Client: The target is the DUF3052 domain-containing protein from Actinomycetes, possibly one domain of it. Its sequence is: MSQASAAEDPSGIATDHKNDAGTNVVSLGDLLQELGLKPDSLVQEIGVDEDVDDDFRDRLEDLLDEELLDEDVQEVVDAVLVWFRDGDDDLTDALVDALATLDEGGVLWLLTPRSGREGYVAPVEIQDAAPNAGLHVTSSAGVSTHWAATRLMGRKKQ
The starting binder, a 74-residue minibinder, is: GKEYTEEEFRARLAELERQLAELKAQGAPEGEKRKVRKEIRKVKRDYYASGPAYYAGPPEERRLRKRALRDMMR

Predicted complex (target, then binder):
């Protein structure tokens, strides 16, 4: 029914005015820039399940004007989003697998449950795993209320 | 994707749901349950998203259909 107008208020208010830790959702107009993406970027997801942030995924698809590619697609992509929880497979292995389709210079974003949620991944675990996959942590982004987003960048020479 | 008759779909889905229930009862790791849930979603997609009409039209309409199916299957 027409609850859409009333339901829109809480989400907008909560994201813009919350100064507490854990609610750092980027405004709609900045999402592509925050993720280092352009319109028409090809983006693959790995690890999608029922716990992922569908609002974030839908917003991203609309800004890209492209569907996010599922993990079974074998195409070279500009970015990979990895939804990872403590208790999944080994984090280093997940990162290595994510690189298989990523173009040179492409962007890898690791999405992990925030502190207090099942499957939380501490930042030190990400920092420890990244070098084993030939990556290093470069930044983070506030793109989801319940998921922390960590950017990892490409292979070191020598 | 695989095309399913209604009978094949129901049989495959029932088998996967039993596997998931067994993993839950055993207290299996979340990753193992996630693999079965992924297969359930694939079987449902192959059954409900069959035919060229599902994939037709401009990108925005295809994304909306994909989202509607996702929400129906939740």
């Amino acid at each position: 029914m027409s609850q859409a107008s009333a339901a829109e208020d809480p989400s907008g208010i909560a994201t813009d005015h919350k100064n507490d830790a854990g609610t750092n959702v980027v405004s709609l107009g900045d999402l592509l820039q925050e993720l280092g993406l352009k319109p028409d970027s090809l983006v693959q997801e790995i690890g999608v399940d029922e716990d992922v942030d569908d609002d974030f995924r839908d917003r991203l698809e609309d800004l890209l004007d492209e569907e996010l590619l599922d993990e079974d697609v074998q195409e070279v992509v500009d970015a990979v989003l990895v939804w990872f929880r403590d208790g999944d497979d080994d984090l280093t292995d997940a990162l290595v697998d994510a690189l298989a389709t990523l173009d040179e210079g492409g962007v890898l974003w690791l999405l992990t449950p925030r502190s207090g949620r099942e499957g939380y991944v501490a930042p030190v675990e990400i920092q420890d795993a990244a070098p084993n996959a030939g990556l290093h942590v470069t930044s983070s982004a506030g793109v989801s209320t319940h998921w922390a987003a960590t950017r990892l960048m490409g292979r070191k020479k020598q | 994707g695989k095309e399913y008759t209604e009978e094949e779909f129901r049989a495959r889905l029932a088998e996967l749901e039993r596997q998931l229930a067994e993993l839950k009862a055993q207290g299996a790791p979340e990753g193992e349950k996630r693999k079965v849930r992924k297969e359930i979603r694939k079987v449902k997609r192959d059954y409900y998203a069959s035919g060229p009409a599902y994939y037709a039209g401009p990108p925005e309409e295809r994304r909306l259909r994909k989202r509607a199916l996702r929400d129906m299957m939740r």
Which surface of the target does the binder cover?

Consultant: A strongly acidic one. It runs along a helix carrying D54, D58, E61 and D62, and takes in the loops around D49, E67 to D72 and D88. The binder meets it with two helices rich in arginine and lysine: helix 2 reaches toward D49, D88 and E71, and helix 4 lies along the acidic helix. Everything said here about structure and binding is computed, not measured.

Client: Trial 1 combines E30->D on helix 2, R45->Q further along it, and R63->F on helix 4. Is the predicted binding lower or higher?

Consultant: Much lower, by prediction; the model finds no docking it trusts, and the template stays. In the template, the binder's R63 packs against the target's E61 and D65 and forms salt bridges with D62 and D65. R45 scarcely reaches D70, and E30 sits near the like-charged E118. Phenylalanine cannot pair with acids, which may contribute, but the three changes cannot be separated.

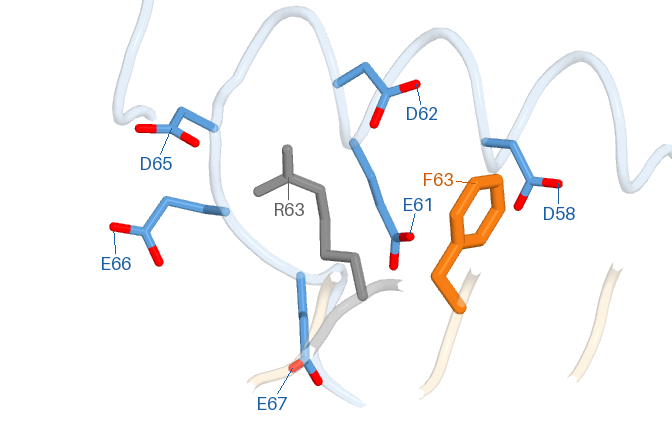
R63->F, with the old side chain in gray, the new one in orange and target residues including E61, D62 and D65 in blue, laid onto the earlier pose. The close-ups each come from a single predicted structure, whose polar contacts are dashed; the text counts only contacts that most of the models share.

Client: Trial 2 joins K38->R and R41->I on helix 2 with R63->K on helix 4. Does K38->R/R41->I/R63->K strengthen the predicted binding?

Consultant: Yes, it is predicted to strengthen binding, and it becomes the template. R38 keeps the salt bridge with the target's E71, loses the one with D72 and packs on G47; K42 now pairs with D72. I41 gives up a salt bridge with D49 but still packs against it, while K63 keeps its pairing with D62. Charge at 38 and 63 is retained, which probably helps, though the gain belongs to the set.

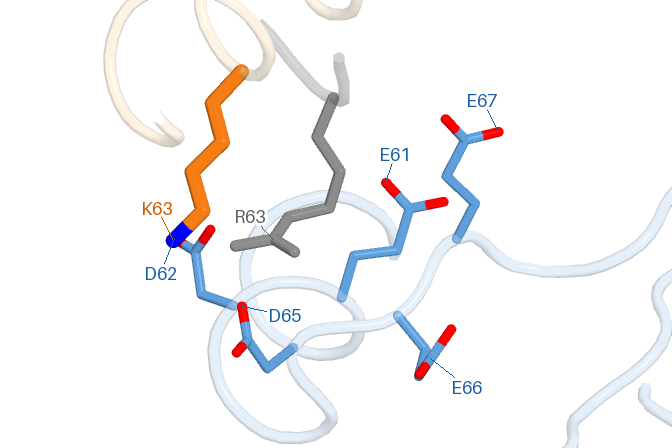
R63->K beside the target's E61, D62, D65, E66 and E67.

Client: Trial 3 is a single change on helix 2, K35->R. Does it damage the predicted interface?

Consultant: Yes, binding likely suffers badly, and no reliable docking emerges. The template is unchanged. The binder's K35 forms a salt bridge with the target's D89. Arginine carries the same positive charge, so loss of charge cannot be the reason, and the contacts do not supply another.

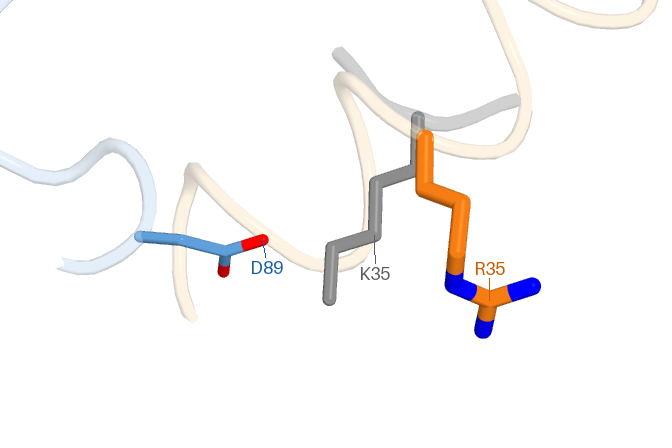
K35->R beside the target's D89.

Client: Trial 4 puts two prolines side by side in helix 2 and a hydrophobic residue on helix 4: R34->P/K35->P/K63->I. Does this variant weaken or strengthen the predicted association?

Consultant: It weakens it greatly, by prediction, with no dependable pose; the template stays. R34 packs on the target's D49, R85 and D88 and pairs with both acids, K35 pairs with D89, and K63 with D62. All three positive charges go at once, and proline tends to disrupt helices. Either effect could be responsible.

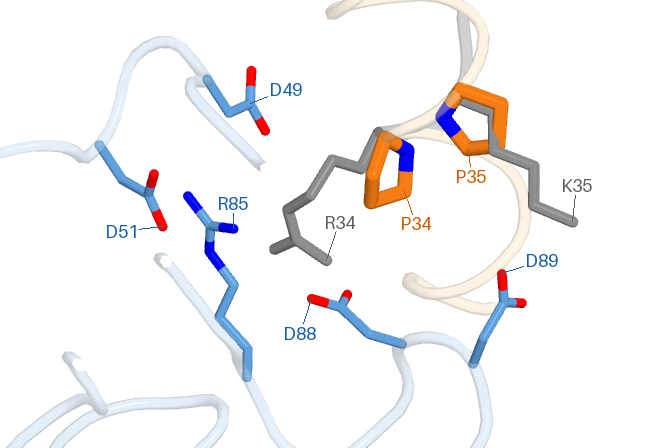
R34->P and K35->P, laid onto the earlier pose, near the target's D49, D51, R85, D88 and D89.

Client: Trial 5 changes only helix 4, with R70->Y. Is the predicted binding lower or higher?

Consultant: Far lower, as modelled, and the docking is lost, so the template holds. The binder's R70 packs on the target's D54 and R57 and forms salt bridges with D58 and E61, despite sitting near the like-charged R57. Tyrosine is aromatic but neutral, so it cannot replace those salt bridges. That is the likely reason, and here no other change clouds it.

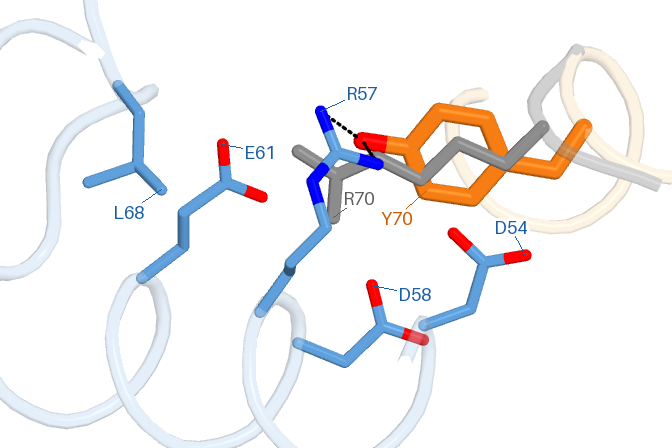
R70->Y near the target's D54, R57, D58, E61 and L68.

Client: Trial 6 makes E30->R and R34->E on helix 2 and Y55->R on helix 3. Does E30->R/R34->E/Y55->R strengthen the predicted binding?

Consultant: No, the predicted binding is much weaker, without a credible pose, and the template stays. E30 has no lasting contact with the target and Y55 only grazes E67. R34, by contrast, pairs with D49 and D88. Glutamate there would set negative charge against negative charge, a plausible cause, though the trial does not isolate it.

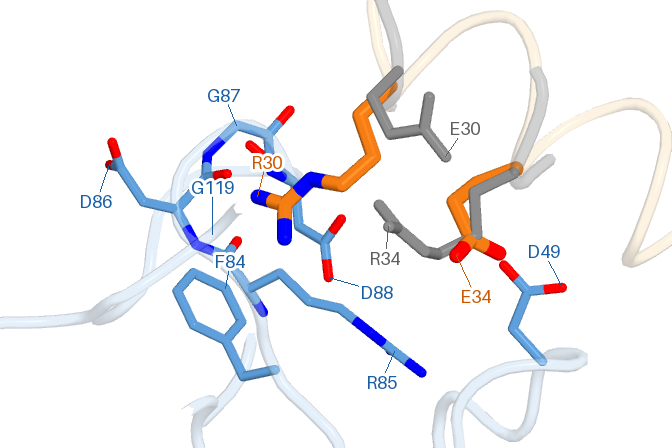
R34->E and E30->R, laid onto the earlier pose, near target residues including D49, R85, D88 and G119.

Client: Trial 7 is R34->N/R37->F on helix 2 with K63->E on helix 4. Would that damage the predicted interface?

Consultant: Yes, binding likely suffers severely; the model cannot place the binder, and the template is kept. R34 pairs with the target's D49 and D88, R37 with D49 and E50, and K63 with D62. Asparagine and phenylalanine are neutral and glutamate is negative, so the acids probably lose their partners. Which loss matters most is unknown.

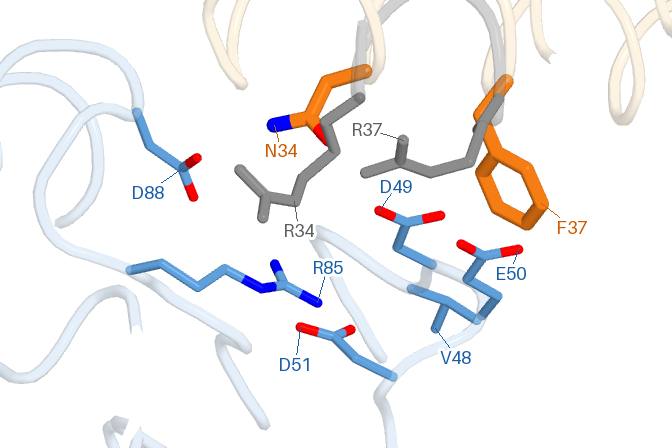
R34->N and R37->F, laid onto the earlier pose, near the target's V48, D49, E50, D51, R85 and D88.

Client: Trial 8 changes R45->M alone, toward the end of helix 2. Does it weaken or strengthen the predicted association?

Consultant: It weakens it greatly, by prediction, and the template stays. R45 forms a salt bridge with the target's D70; M45 makes no lasting contact. The binder's D46 is left near the like-charged D70, and K63 loses its pairing with D62. New hydrogen bonds, from Y54 to E67 and from K66 to the backbone of L68, do not compensate. Methionine's lack of charge is the likely root.

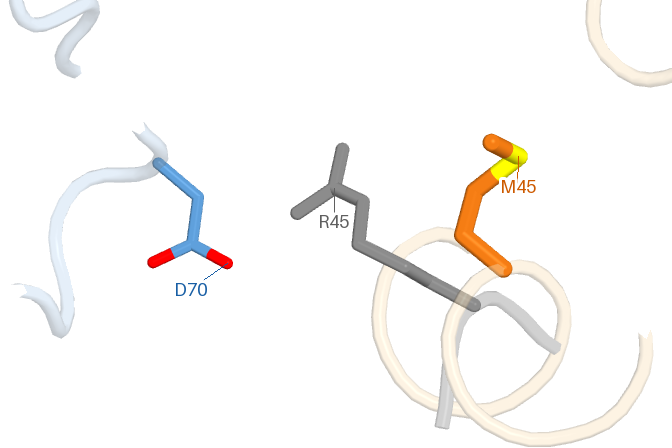
R45->M beside the target's D70.

Client: Trial 9 returns arginine to position 41 and adds two conservative changes: I41->R/V43->L on helix 2 and K66->R on helix 4. Is the predicted binding lower or higher?

Consultant: Lower, by prediction, so the template stays. R41 regains a salt bridge with the target's D49 and a hydrogen bond to the backbone of V48. Residue 43 touches nothing before or after. R66 still pairs with E61, but exchanges its salt bridge with E67 for one with D62. Elsewhere, K35 loses its pairing with D89, while R62 gains one with D65. With gains and losses so mixed, the contacts do not settle the cause.

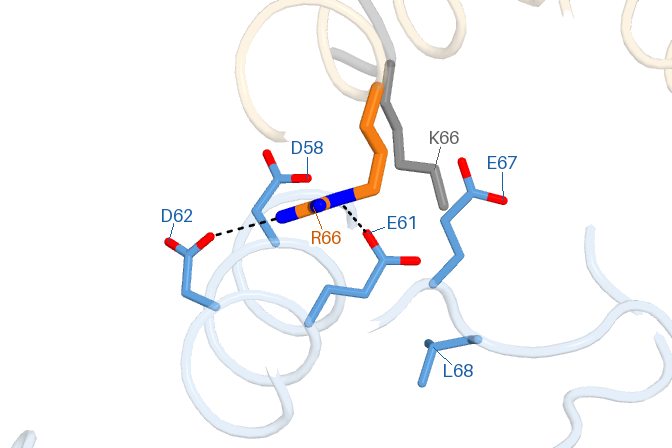
K66->R near the target's D58, E61, D62, E67 and L68.

Client: Trial 10 tests R38->K alone on helix 2. Does it strengthen the predicted binding?

Consultant: No, predicted binding stays about the same, and the template is retained. R38 packs on the target's G47 and forms a salt bridge with E71. K38 gives up the packing but keeps the salt bridge, which suggests that positive charge matters more here than the larger arginine.

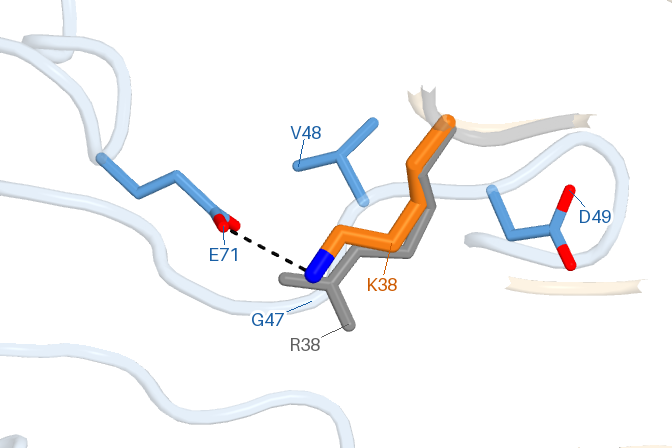
R38->K near the target's G47, V48, D49 and E71.

Client: Trial 11 takes three arginines to uncharged or acidic residues: R34->Y/R45->N on helix 2 and R70->E on helix 4. Does it damage the predicted interface?

Consultant: Yes, binding likely suffers heavily, with no pose to rely on; the template stays. R34 serves the target's D49 and D88, R45 serves D70, and R70 serves D58 and E61. Tyrosine and asparagine cannot form those salt bridges, and glutamate would probably repel the acids. The three effects remain tangled.

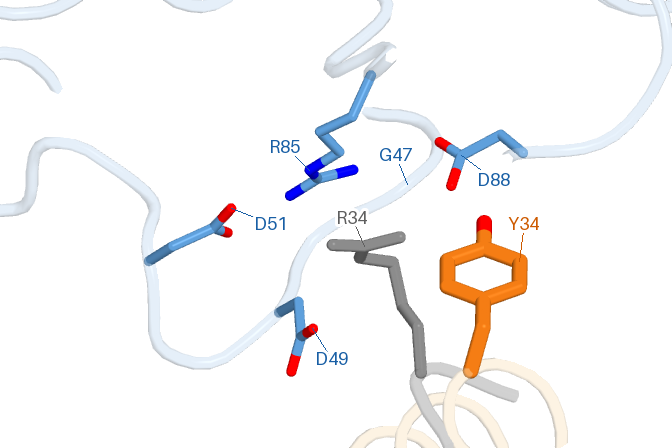
R34->Y, laid onto the earlier pose, near the target's G47, D49, D51, R85 and D88.

Client: Trial 12 moves to less engaged positions: G31->K on helix 2, P52->Y on helix 3 and P59->K on helix 4. Does this variant weaken or strengthen the predicted association?

Consultant: It weakens it greatly, by prediction, and the docking becomes untrustworthy. The template stays. G31 only brushes the target's G87 and D88, while P52 and P59 have no steady contact. A lysine near D88 might look favorable on charge alone, so the contacts leave this result unexplained.

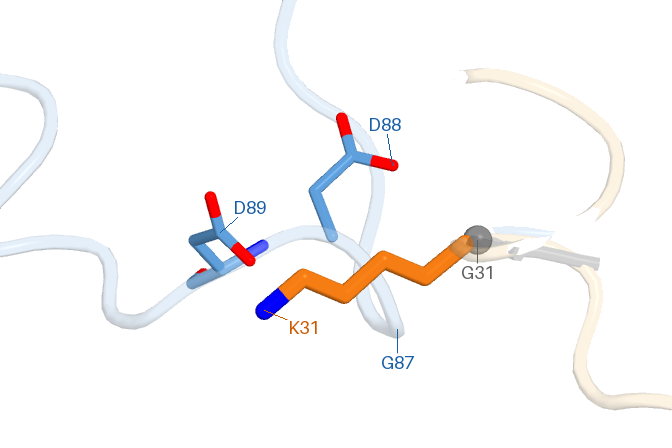
G31->K, laid onto the earlier pose, near the target's G87, D88 and D89.

Client: Trial 13 is G57->L, in the loop before helix 4. Is the predicted binding lower or higher?

Consultant: Higher, by prediction, and L57 enters the template. Neither glycine nor leucine touches the target at 57. Elsewhere, the binder's Y54 gains a hydrogen bond to E67 and R62 a salt bridge with it. The effect is probably indirect: leucine is less flexible than glycine and may steady the loop.

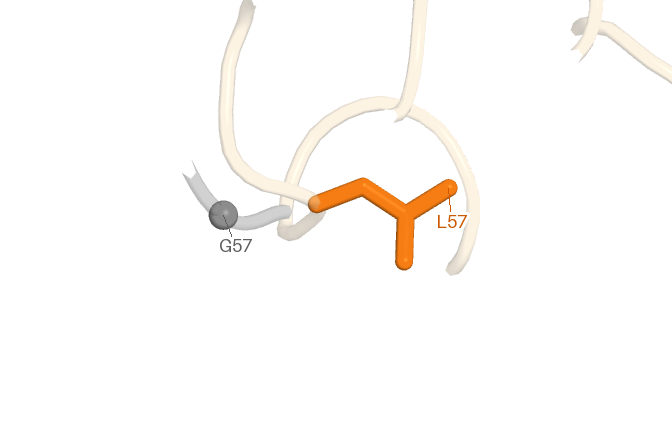
G57->L, with the old binder laid onto the new pose and no target residue close enough to be drawn.

Client: Trial 14 places three histidines on helix 2: E30->H/R38->H/K42->H. Does it strengthen the predicted binding?

Consultant: No, predicted binding becomes far weaker, with no convincing pose, and the template stays. R38 pairs with the target's E71 and K42 with D72. Histidine is mostly neutral at neutral pH, so both salt bridges probably fade. E30 lies near the like-charged D49 and E118, yet removing its charge does not rescue the combination.

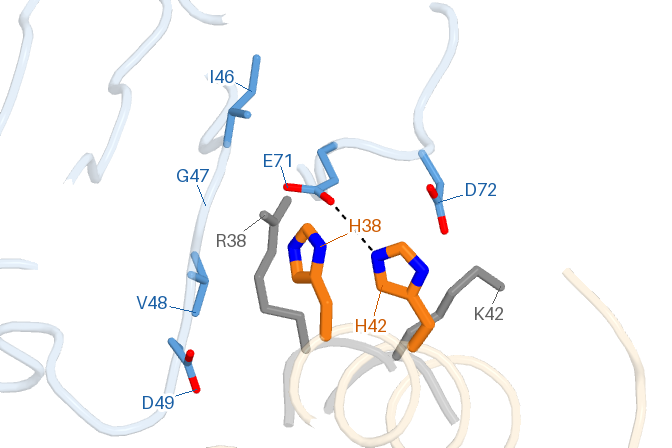
R38->H and K42->H near the target's I46, G47, V48, D49, E71 and D72.

Client: Trial 15 changes three residues away from the target: E39->Q/K44->Y on helix 2 and A49->T in the loop after it. Does it damage the predicted interface?

Consultant: No, it likely benefits binding, and by a large margin; this becomes the template. None of the three touches the target before or after. Elsewhere, R34 gains a salt bridge with D51, R62 gains one with E66, and K63 exchanges its pairing with D62 for a hydrogen bond to the backbone of E61. Some packing by K66 and R70 disappears. An indirect effect on the binder's shape is plausible, but the contacts do not show which change matters.

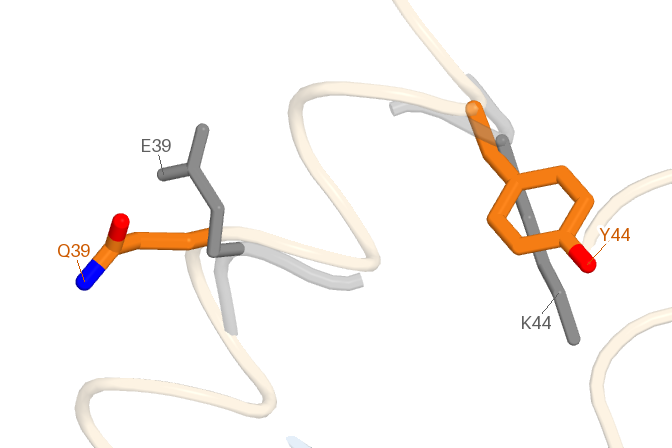
E39->Q and K44->Y, with no target residue close enough to be drawn.

Client: Trial 16 is R34->Y/R37->K on helix 2 with K66->Y on helix 4. Does it weaken or strengthen the predicted association?

Consultant: It weakens it greatly, by prediction, leaving no secure docking, and the template stays. R34 pairs with the target's D49, D51 and D88, and K66 with E67 and D70. Tyrosine at both places removes that charge, a likely factor. K37 keeps its charge, so its share is unclear.

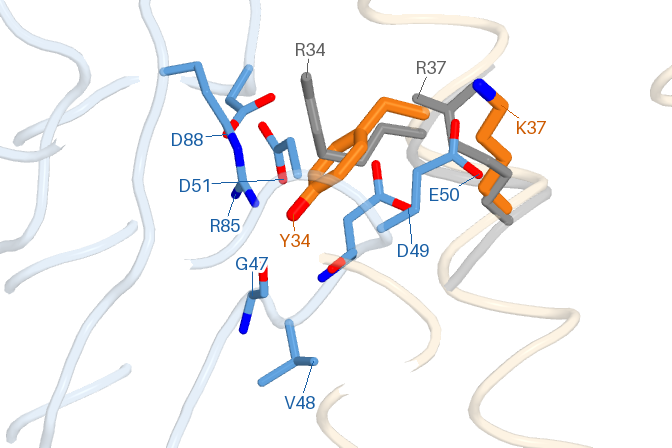
R34->Y and R37->K, laid onto the earlier pose, near target residues including D49, E50, D51 and D88.

Client: Trial 17 is R34->Y/R38->H on helix 2 with R62->H on helix 4. Is the predicted binding lower or higher?

Consultant: Far lower, as computed, again without a usable pose, so the template stays. Besides R34's salt bridges, this puts at risk R38's pairing with the target's E71 and R62's with E66 and E67. Tyrosine is neutral and histidine mostly so, and weakened charge pairing probably explains much of the loss, without singling out a position.

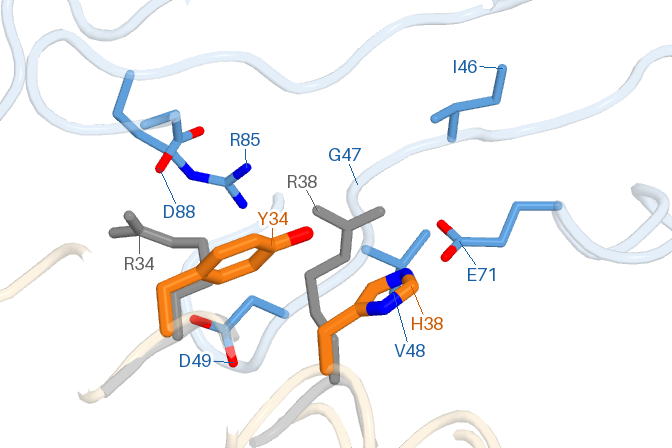
R34->Y and R38->H, laid onto the earlier pose, near target residues including G47, D49, E71 and D88.

Client: Trial 18 keeps the charge at one position and removes it at another: R34->K on helix 2, with R62->A/R70->H on helix 4. Does it strengthen the predicted binding?

Consultant: No, predicted binding is much weaker and the pose is lost; the template stays. K34 could still pair with acids, but A62 cannot replace the salt bridges with the target's E66 and E67, and H70 is mostly neutral where R70 pairs with D54 and D58. Those two losses are the likelier trouble, though K34 is not cleared.

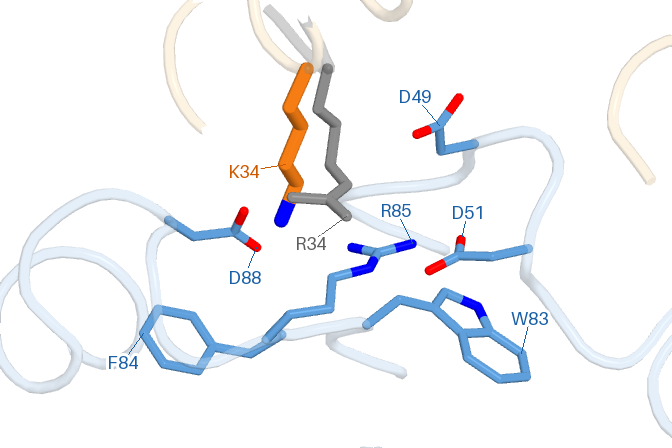
R34->K, laid onto the earlier pose, near the target's D49, D51, W83, F84, R85 and D88.

Client: Which design is the overall best?

Consultant: The one from trial 15, predicted to bind far better than the start. It carries R38, Q39, I41, Y44, T49, L57 and K63: GKEYTEEEFRARLAELERQLAELKAQGAPEGEKRKVRRQIIKVYRDYYTSGPAYYALPPEERKLRKRALRDMMR

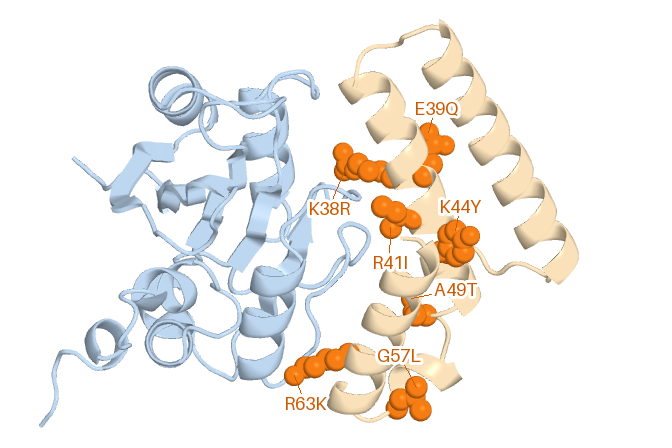
The whole final complex, with the target in pale blue, the binder in pale orange and the side chains that differ from the start as orange spheres.

Client: What does this target want from a binder?

Consultant: The predictions favor positive side chains spread along two helices. On helix 2, R34 and R37 face D49 and its neighbors, K35 faces D89, R38 faces E71, and K42 and R45 face D72 and D70. On helix 4, R62, K63 and K66 serve the stretch from E61 to D70, while R67 and R70 serve D54, D58 and nearby acids. R67 is never varied, so its importance is only inferred from its contacts.

The clearest evidence comes from single changes. Losing the charge at 45 or 70 is predicted to be very costly. Position 38 accepts lysine or arginine, whereas 35 does not accept arginine, for reasons the contacts do not reveal. Every replacement of R34 fares badly, but always alongside other changes. At 63, lysine appears in a successful set, while phenylalanine, isoleucine and glutamate appear only in failing ones.

Not every contact is worth having: isoleucine at 41 belongs to the best design despite losing a salt bridge. Residues away from the target matter too. L57 helps on its own, while Q39, Y44 and T49 help as a group. The predictions advise against neutral or acidic replacements at the charged contact positions, and against proline within helix 2, though that last point rests on one combined trial.